# Fitting a nanobody to a mixed polar and nonpolar site

This site on a DUF1722 domain-containing protein from Paenibacillus sets leucines among polar and charged groups. A binder must cover the nonpolar surface while replacing the hydrogen bonds that nearby groups lose when water is displaced. All structures and outcomes here are computed predictions, with no measurement of binding behind them.

Target sequence: MNQAPQAIPSHLINDRYWKGTLHLFLNHGKLSRFLTDDFIDLQSARIAGDKLKRISAPWSQSEKFLLNLALHLFNERHKVNLSDMDYLDPHNKALAFEALRLRFG

Starting nanobody (VHH): EVQLLESGGGEVQPGGSLRLSCAASGFTISIFVMSWYRQAPGKQREWVSTIHVAGGTDYAESVKGRFTISRDNAKNTLYLQMSSLRAEDTAVYYCAAVGVDYSSPKLLHYWGQGTLVTVKP

Backbone model:
């Protein structure tokens, strides 16, 4: 049942640093396992990026790329090589493009 | 009040089928990562399957090809279709949700109370 429209707080709608990153975490099988307070602290605006990169050492090239993209969209010190999108299947490529759209669009 | 209420468990013969349901209230499942877990007697809880916000699905190796996760966003209900059931599938099955409350902000984690599936020897 649809009630009268409720406004989503504008700071959450326009928080470009979280939008793309959370899209990847909410929709990728490996990343979604780390939607916990140990790794993602929304209150303090922190992601345990170095810990995640250490955990990701044995992951596939596509999984490593999507983690790096999620971290880069939130904190630009994490670098990505866009040519690594060639490792992505169509589903994961669509996730990457939507994350970019949410961050920059 | 948030609630996840599982149903559809029961006794079944080996090779049989069951469909589990998880009715959600107090939040919208379409914006949460929805999962099934199970816990056999004397064992640790184990992950079974997940359906992601955009609809992608993942399965534990032990259930691939036999179980299908799905959801009906209009009914706010998560499903697990189980087929080719085996004795080792005997467990209490739990519905779980993880999402983001953007207004706090914080992660939200919800669990159901479980429904028992018994596959007879």
């Amino acid at each position: 049942m649809n009630q009268a429209p409720q406004a989503i707080p504008s700071h959450l709608i326009n928080d470009r640093y979280w939008k793309g990153t959370l899209h990847l975490f909410l929709n990728h099988g490996k990343l979604s396992r780390f939607l916990t307070d140990d790794f993602i602290d929304l209150q303090s605006a922190r992601i345990a990026g170095d810990k995640l990169k250490r955990i990701s050492a044995p992951w596939s090239q596509s999984e490593k790329f999507l983690l790096n993209l999620a971290l880069h969209l939130f904190n630009e010190r994490h670098k990505v090589n866009l040519s690594d999108m060639d490792y992505l299947d169509p589903h994961n490529k669509a996730l990457a493009f939507e994350a970019l759209r949410l961050r920059f669009g | 009040e948030v609630q996840l209420l599982e149903s559809g468990g029961g006794e079944v013969q080996p090779g049989g089928s069951l469909r589990l349901s998880c009715a959600a209230s107090g939040f919208t499942i379409s914006i949460f990562v929805m999962s099934w877990y199970r816990q056999a007697p004397g064992k640790q809880r184990e992950w079974v399957s997940t359906i992601h916000v955009a609809g992608g699905t993942d399965y534990a190796e032990s259930v691939k090809g036999r179980f299908t996760i799905s959801r009906d966003n209009a009914k706010n209900t998560l499903y697990l279709q189980m087929s080719s059931l085996r004795a080792e599938d005997t467990a209490v099955y739990y519905c779980a949700a993880v999402g983001v409350d953007y207004s706090s902000p914080k992660l939200l984690h919800y669990w159901g109370q479980g429904t028992l599936v018994t596959v007879k020897p």

Numbering runs sequentially along each chain, not by an antibody scheme. Every swap is on the binder, and each design derives from the best so far, called the working design.

## Design 1

With Y to S at position 102 and S to K at 103, the binder is predicted to bind far less avidly. Its Y102 originally rests against target L12 and L22, while S103 grazes target P9. The variant cannot be placed reliably, perhaps because the starting interface depends on that aromatic packing. Neither swap is kept.

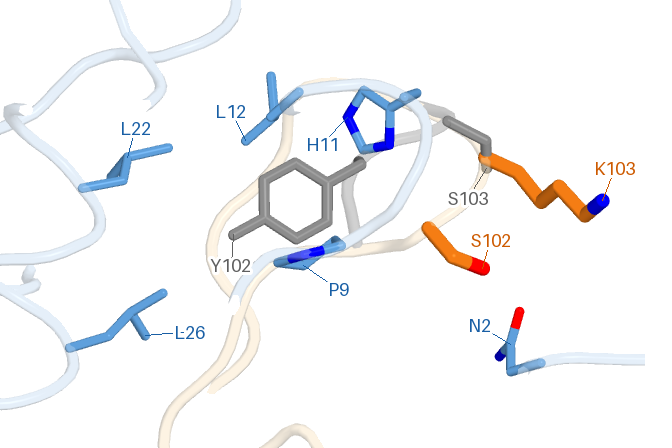
Swaps Y102 to S and S103 to K near target P9, L12 and L22, with old side chains gray, new ones orange and target residues blue. These views use one predicted model apiece and draw its polar contacts as dashes; the text goes by what most predictions agree on, which may be fewer bonds.

## Design 2

This variant carries V to A at position 33, V to I at 100 and K to E at 106; predicted affinity falls steeply, and it is dropped. Binder V33 packs against target L26, whereas V100 and K106 only brush target L42. Alanine may be too short to cover L26, but no dependable complex emerges to show this.

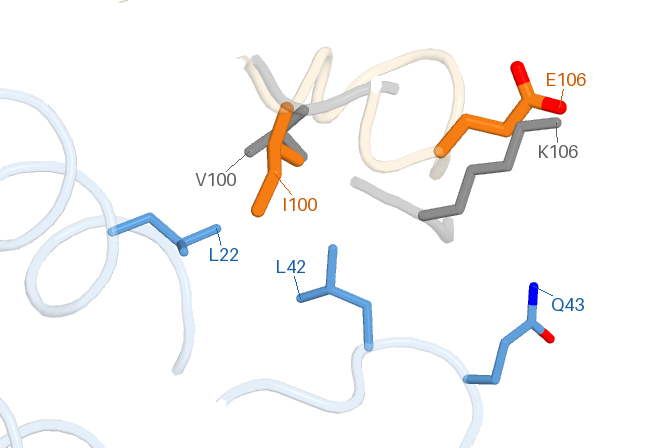
Swaps V100 to I and K106 to E, overlaid on the earlier pose beside target L22, L42 and Q43.

## Design 3

In models of the complex, the variant with V to I at position 33, A to I at 54 and P to N at 105 binds far less favorably and is discarded. The original residues meet target L26, N27 and the L42–Q43 pair, respectively. The new pose is uncertain; added bulk or the loss of proline's rigid ring could be responsible.

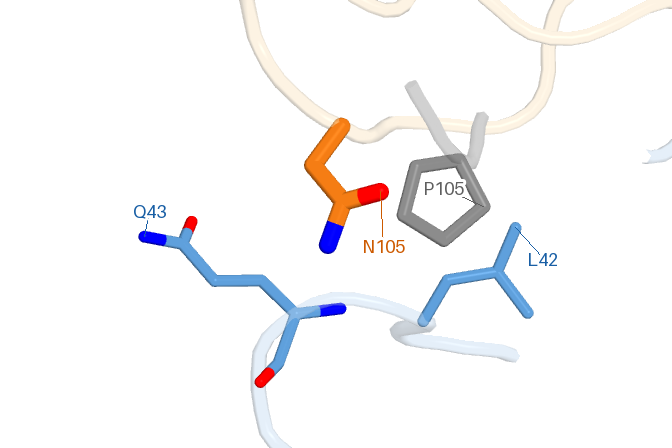
Swap P105 to N beside target L42 and Q43.

## Design 4

Here is the prediction for S to V at position 103 and P to I at 105: binding is sharply down, so the working design stands. Binder P105 lies against target L42 and hydrogen bonds through its backbone to Q43. Isoleucine is also nonpolar, yet no clear pose results, hinting that loop shape matters, although the swap at 103 may contribute.

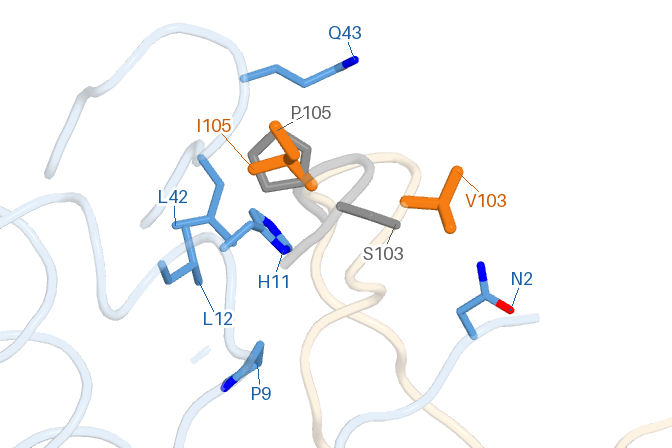
Swaps P105 to I and S103 to V near target P9, L42 and Q43.

## Design 5

With V to I at position 98 and L to W at 107, the binder is expected to hold the target far more weakly. Both original residues touch target L35, and L107 also reaches target T36 and L42. Larger side chains may crowd this shared patch, though their placement is unresolved. Both swaps are dropped.

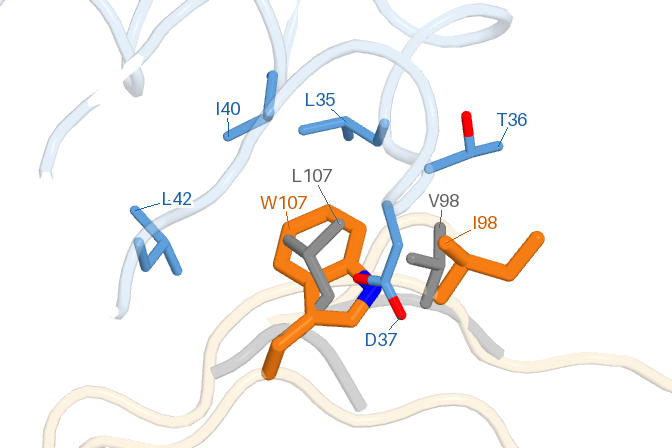
Swaps L107 to W and V98 to I, overlaid on the earlier pose beside target L35, T36 and L42.

## Design 6

This variant carries K to L at position 106 and H to F at 109; computed affinity drops greatly, and it is set aside. Binder H109 hydrogen bonds to the backbone of target L35, which a phenyl ring cannot do. Without a trustworthy pose, that loss cannot be separated from the removal of lysine's charge.

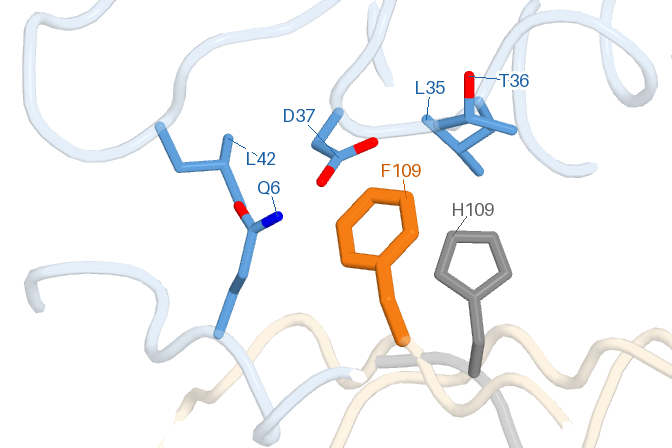
Swap H109 to F near target L35, T36 and D37.

## Design 7

When modelled, the variant with V to Y at position 53 and K to R at 106 binds far less favorably than the working design, which stays. Binder V53 sits against target L26, where tyrosine may not fit. The marginal K106 changes more mildly, but no convincing pose settles the cause.

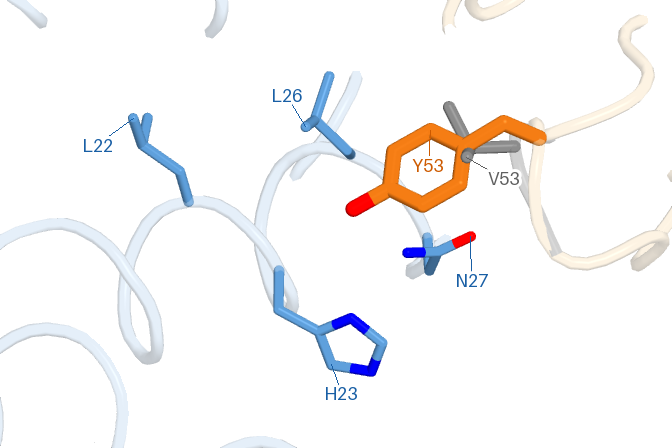
Swap V53 to Y, overlaid on the earlier pose beside target L22, L26 and N27.

## Design 8

For Y to K at position 102, S to T at 104 and P to L at 105, predicted binding is far down, and nothing is retained. A charge replaces the ring covering target L12 and L22, and the proline beside target L42 disappears. Either change might explain why the binder finds no definite position.

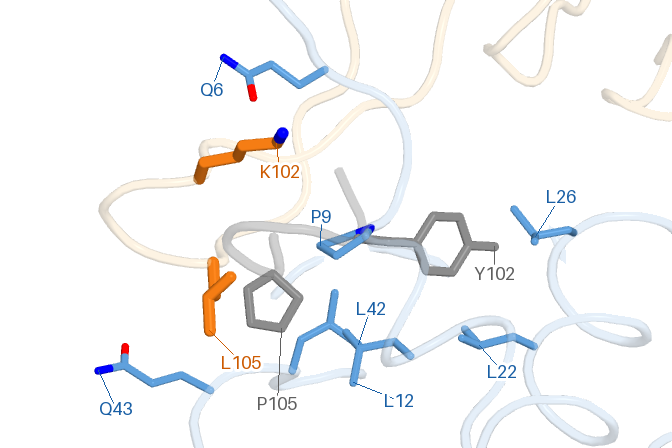
Swaps P105 to L and Y102 to K near target L12, L22 and L42.

## Design 9

With A to V at position 54 and L to R at 107, the binder is predicted to bind much less avidly, and both swaps are rejected. Arginine plausibly suits target L35 and L42 poorly, while valine could disturb A54's backbone hydrogen bond to target N27. The new contacts are too uncertain to decide.

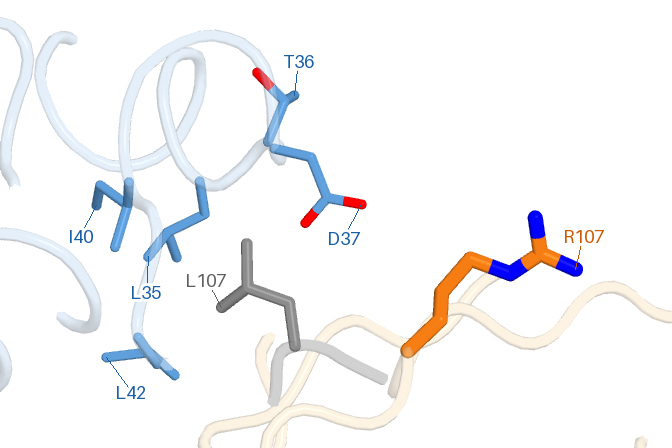
Swap L107 to R, overlaid on the earlier pose beside target L35, T36 and L42.

## Design 10

This variant carries H to N at position 52, V to I at 100 and K to R at 106; predicted affinity increases, making it the working design. Binder H52 touches target N27 and hydrogen bonds to the L26 backbone. N52 instead nestles against target L26, N27 and S32, hydrogen bonding to S32 and the backbones of N27 and H28. Its compact amide, both donor and acceptor, seems suited to this polar stretch.

Binder I100 now packs against target L22 and L26, while R106 stays peripheral. Binder V53 gains a backbone hydrogen bond with target L26, although L107 loses its packing with target L42 and H109 its bond to target L35. No single swap can take the credit.

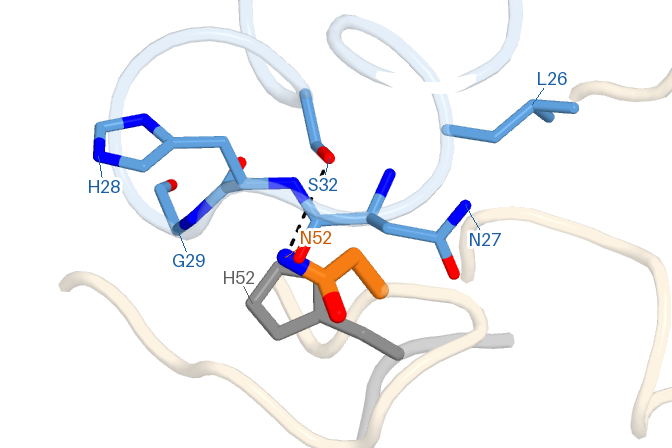
Swap H52 to N among target L26, N27, H28 and S32.

## Design 11

In the computed complex, the variant with G to M at position 26, Y to I at 102 and R to L at 106 binds far less favorably and is discarded. Binder Y102 packs against target L12 and I13, but I102 merely skims P9 and H11 of the target. Binder M26 finds no lasting partner. New contacts, including L106 against target Q43, apparently fail to compensate.

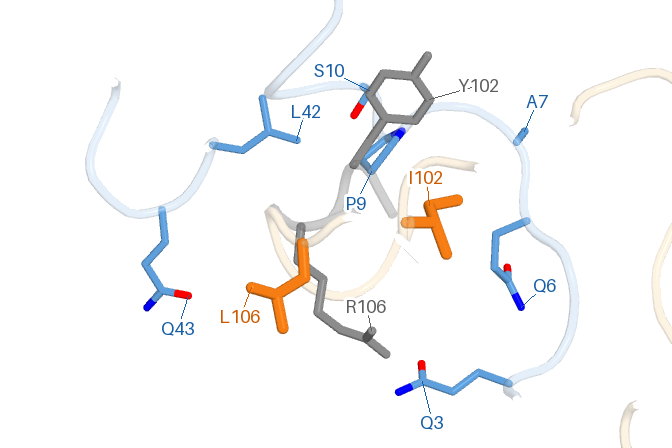
Swaps Y102 to I and R106 to L near target P9, L42 and Q43.

## Design 12

The prediction for D to E at position 58 and S to D at 103 is roughly flat binding, so the working design stays. Binder D58's salt bridge with target K30 gives way to E58 packing against target G29, near the like-charged E63. Binder D103 has no stable contact, and N52 loses its bond to target H28. Gains and losses may cancel.

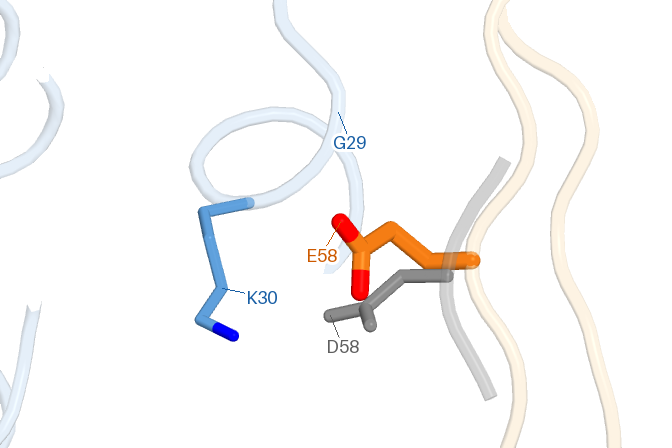
Swap D58 to E beside target G29 and K30.

## Design 13

With G to S at position 56 and D to E at 58, the binder is predicted to bind more avidly, and both swaps carry forward. Unlike glycine, S56 lightly touches target N27, G29 and H91. E58 trades the salt bridge for packing against target G29 and K30, still near E63. Design 12 shares E58, suggesting that serine helps, but it also differs at 103.

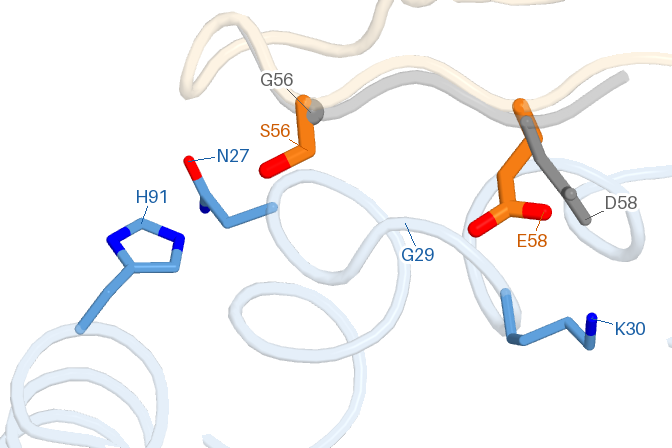
Swaps D58 to E and G56 to S near target N27, G29, K30 and H91.

## Design 14

This variant carries Y to S at position 102 and S to K at 103; computed affinity rises, and it becomes the working design. Beforehand, Y102 only grazes target L22 and L26, and the new residues make similarly faint contacts around target H11. The pose shifts, however: binder I31 settles against target P5, Q6 and A7, while I100 leaves target L26.

The same swaps fare badly in design 1. Tyrosine may have become dispensable once it packed less and other residues made more contacts.

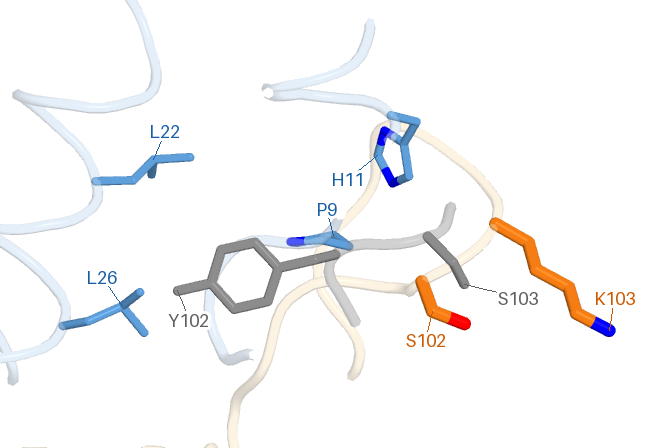
Swaps Y102 to S and S103 to K near target P9, H11, L22 and L26.

## Design 15

In models, the variant with S to N at position 56 and P to G at 105 binds far less favorably and is dropped. In the working design, S56 hydrogen bonds to target H91, and P105 packs against target L42 and Q43. Glycine may loosen the loop and asparagine may miss that bond, but no reliable pose distinguishes these explanations.

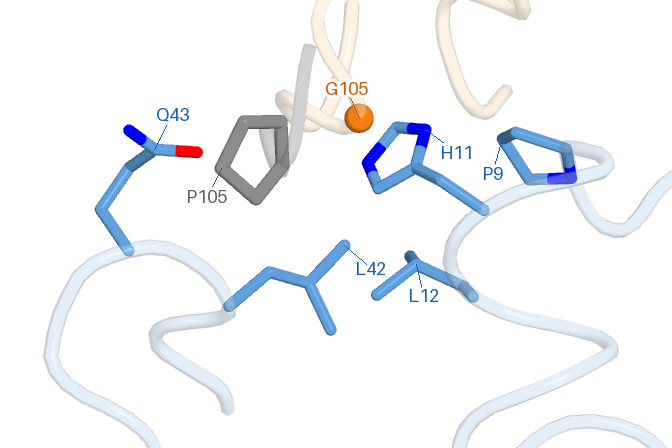
Swap P105 to G near target L42 and Q43.

## Design 16

For N to F at position 52, E to Q at 58 and V to K at 98, predicted binding is steeply down, and none is kept. In a shifted pose, F52 touches target H23 and N27 without asparagine's hydrogen bonds. Q58 bonds to the target A94 backbone, replacing the salt bridge that E58 has by now formed with target K30. K98 leaves target L35 for the L26 backbone. These scattered contacts seem poor substitutes.

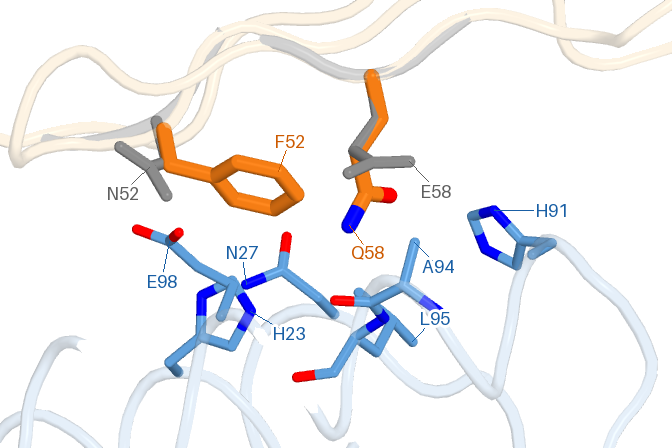
Swaps N52 to F and E58 to Q near target H23, N27 and A94, with the old binder overlaid on the new pose.

## What the target favors

Design 14 is the overall best, with a confidently modelled interface and far better predicted binding than the start. It accumulates N52, S56, E58, I100, S102, K103 and R106.

Its sequence: EVQLLESGGGEVQPGGSLRLSCAASGFTISIFVMSWYRQAPGKQREWVSTINVAGSTEYAESVKGRFTISRDNAKNTLYLQMSSLRAEDTAVYYCAAVGIDSKSPRLLHYWGQGTLVTVKP

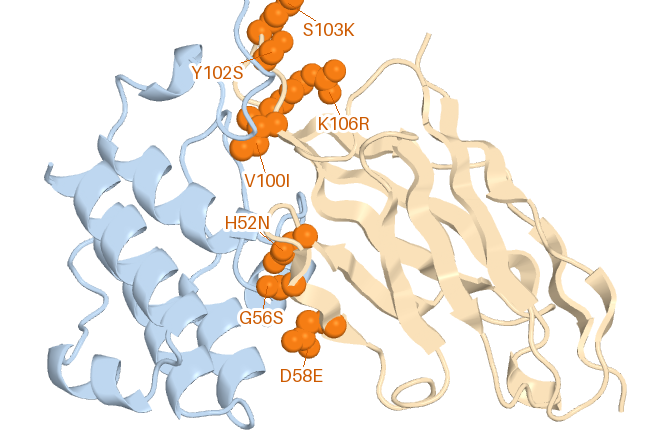
The whole final complex, with the target pale blue, the binder pale orange and side chains differing from the start as orange spheres.

The predictions favor compact polar groups in the binder's CDR2: N52 for target N27, H28 and S32, and S56 for target H91, alongside an acid at 58 for target K30. Moderately sized aliphatic residues cover the nonpolar surface, with V33 and V53 on target L26, V98 and L107 on target L35, I100 on target P9 and L22, and I31 on target P5 to A7. Proline at 105 suits target L42 and Q43, and every design replacing it fares far worse.

The models disfavor extra bulk at binder positions 52 and 53, and bulk or positive charge at 98 and 107, although each warning comes from combined swaps. They tolerate losing Y102 only where its ring has already stopped packing closely.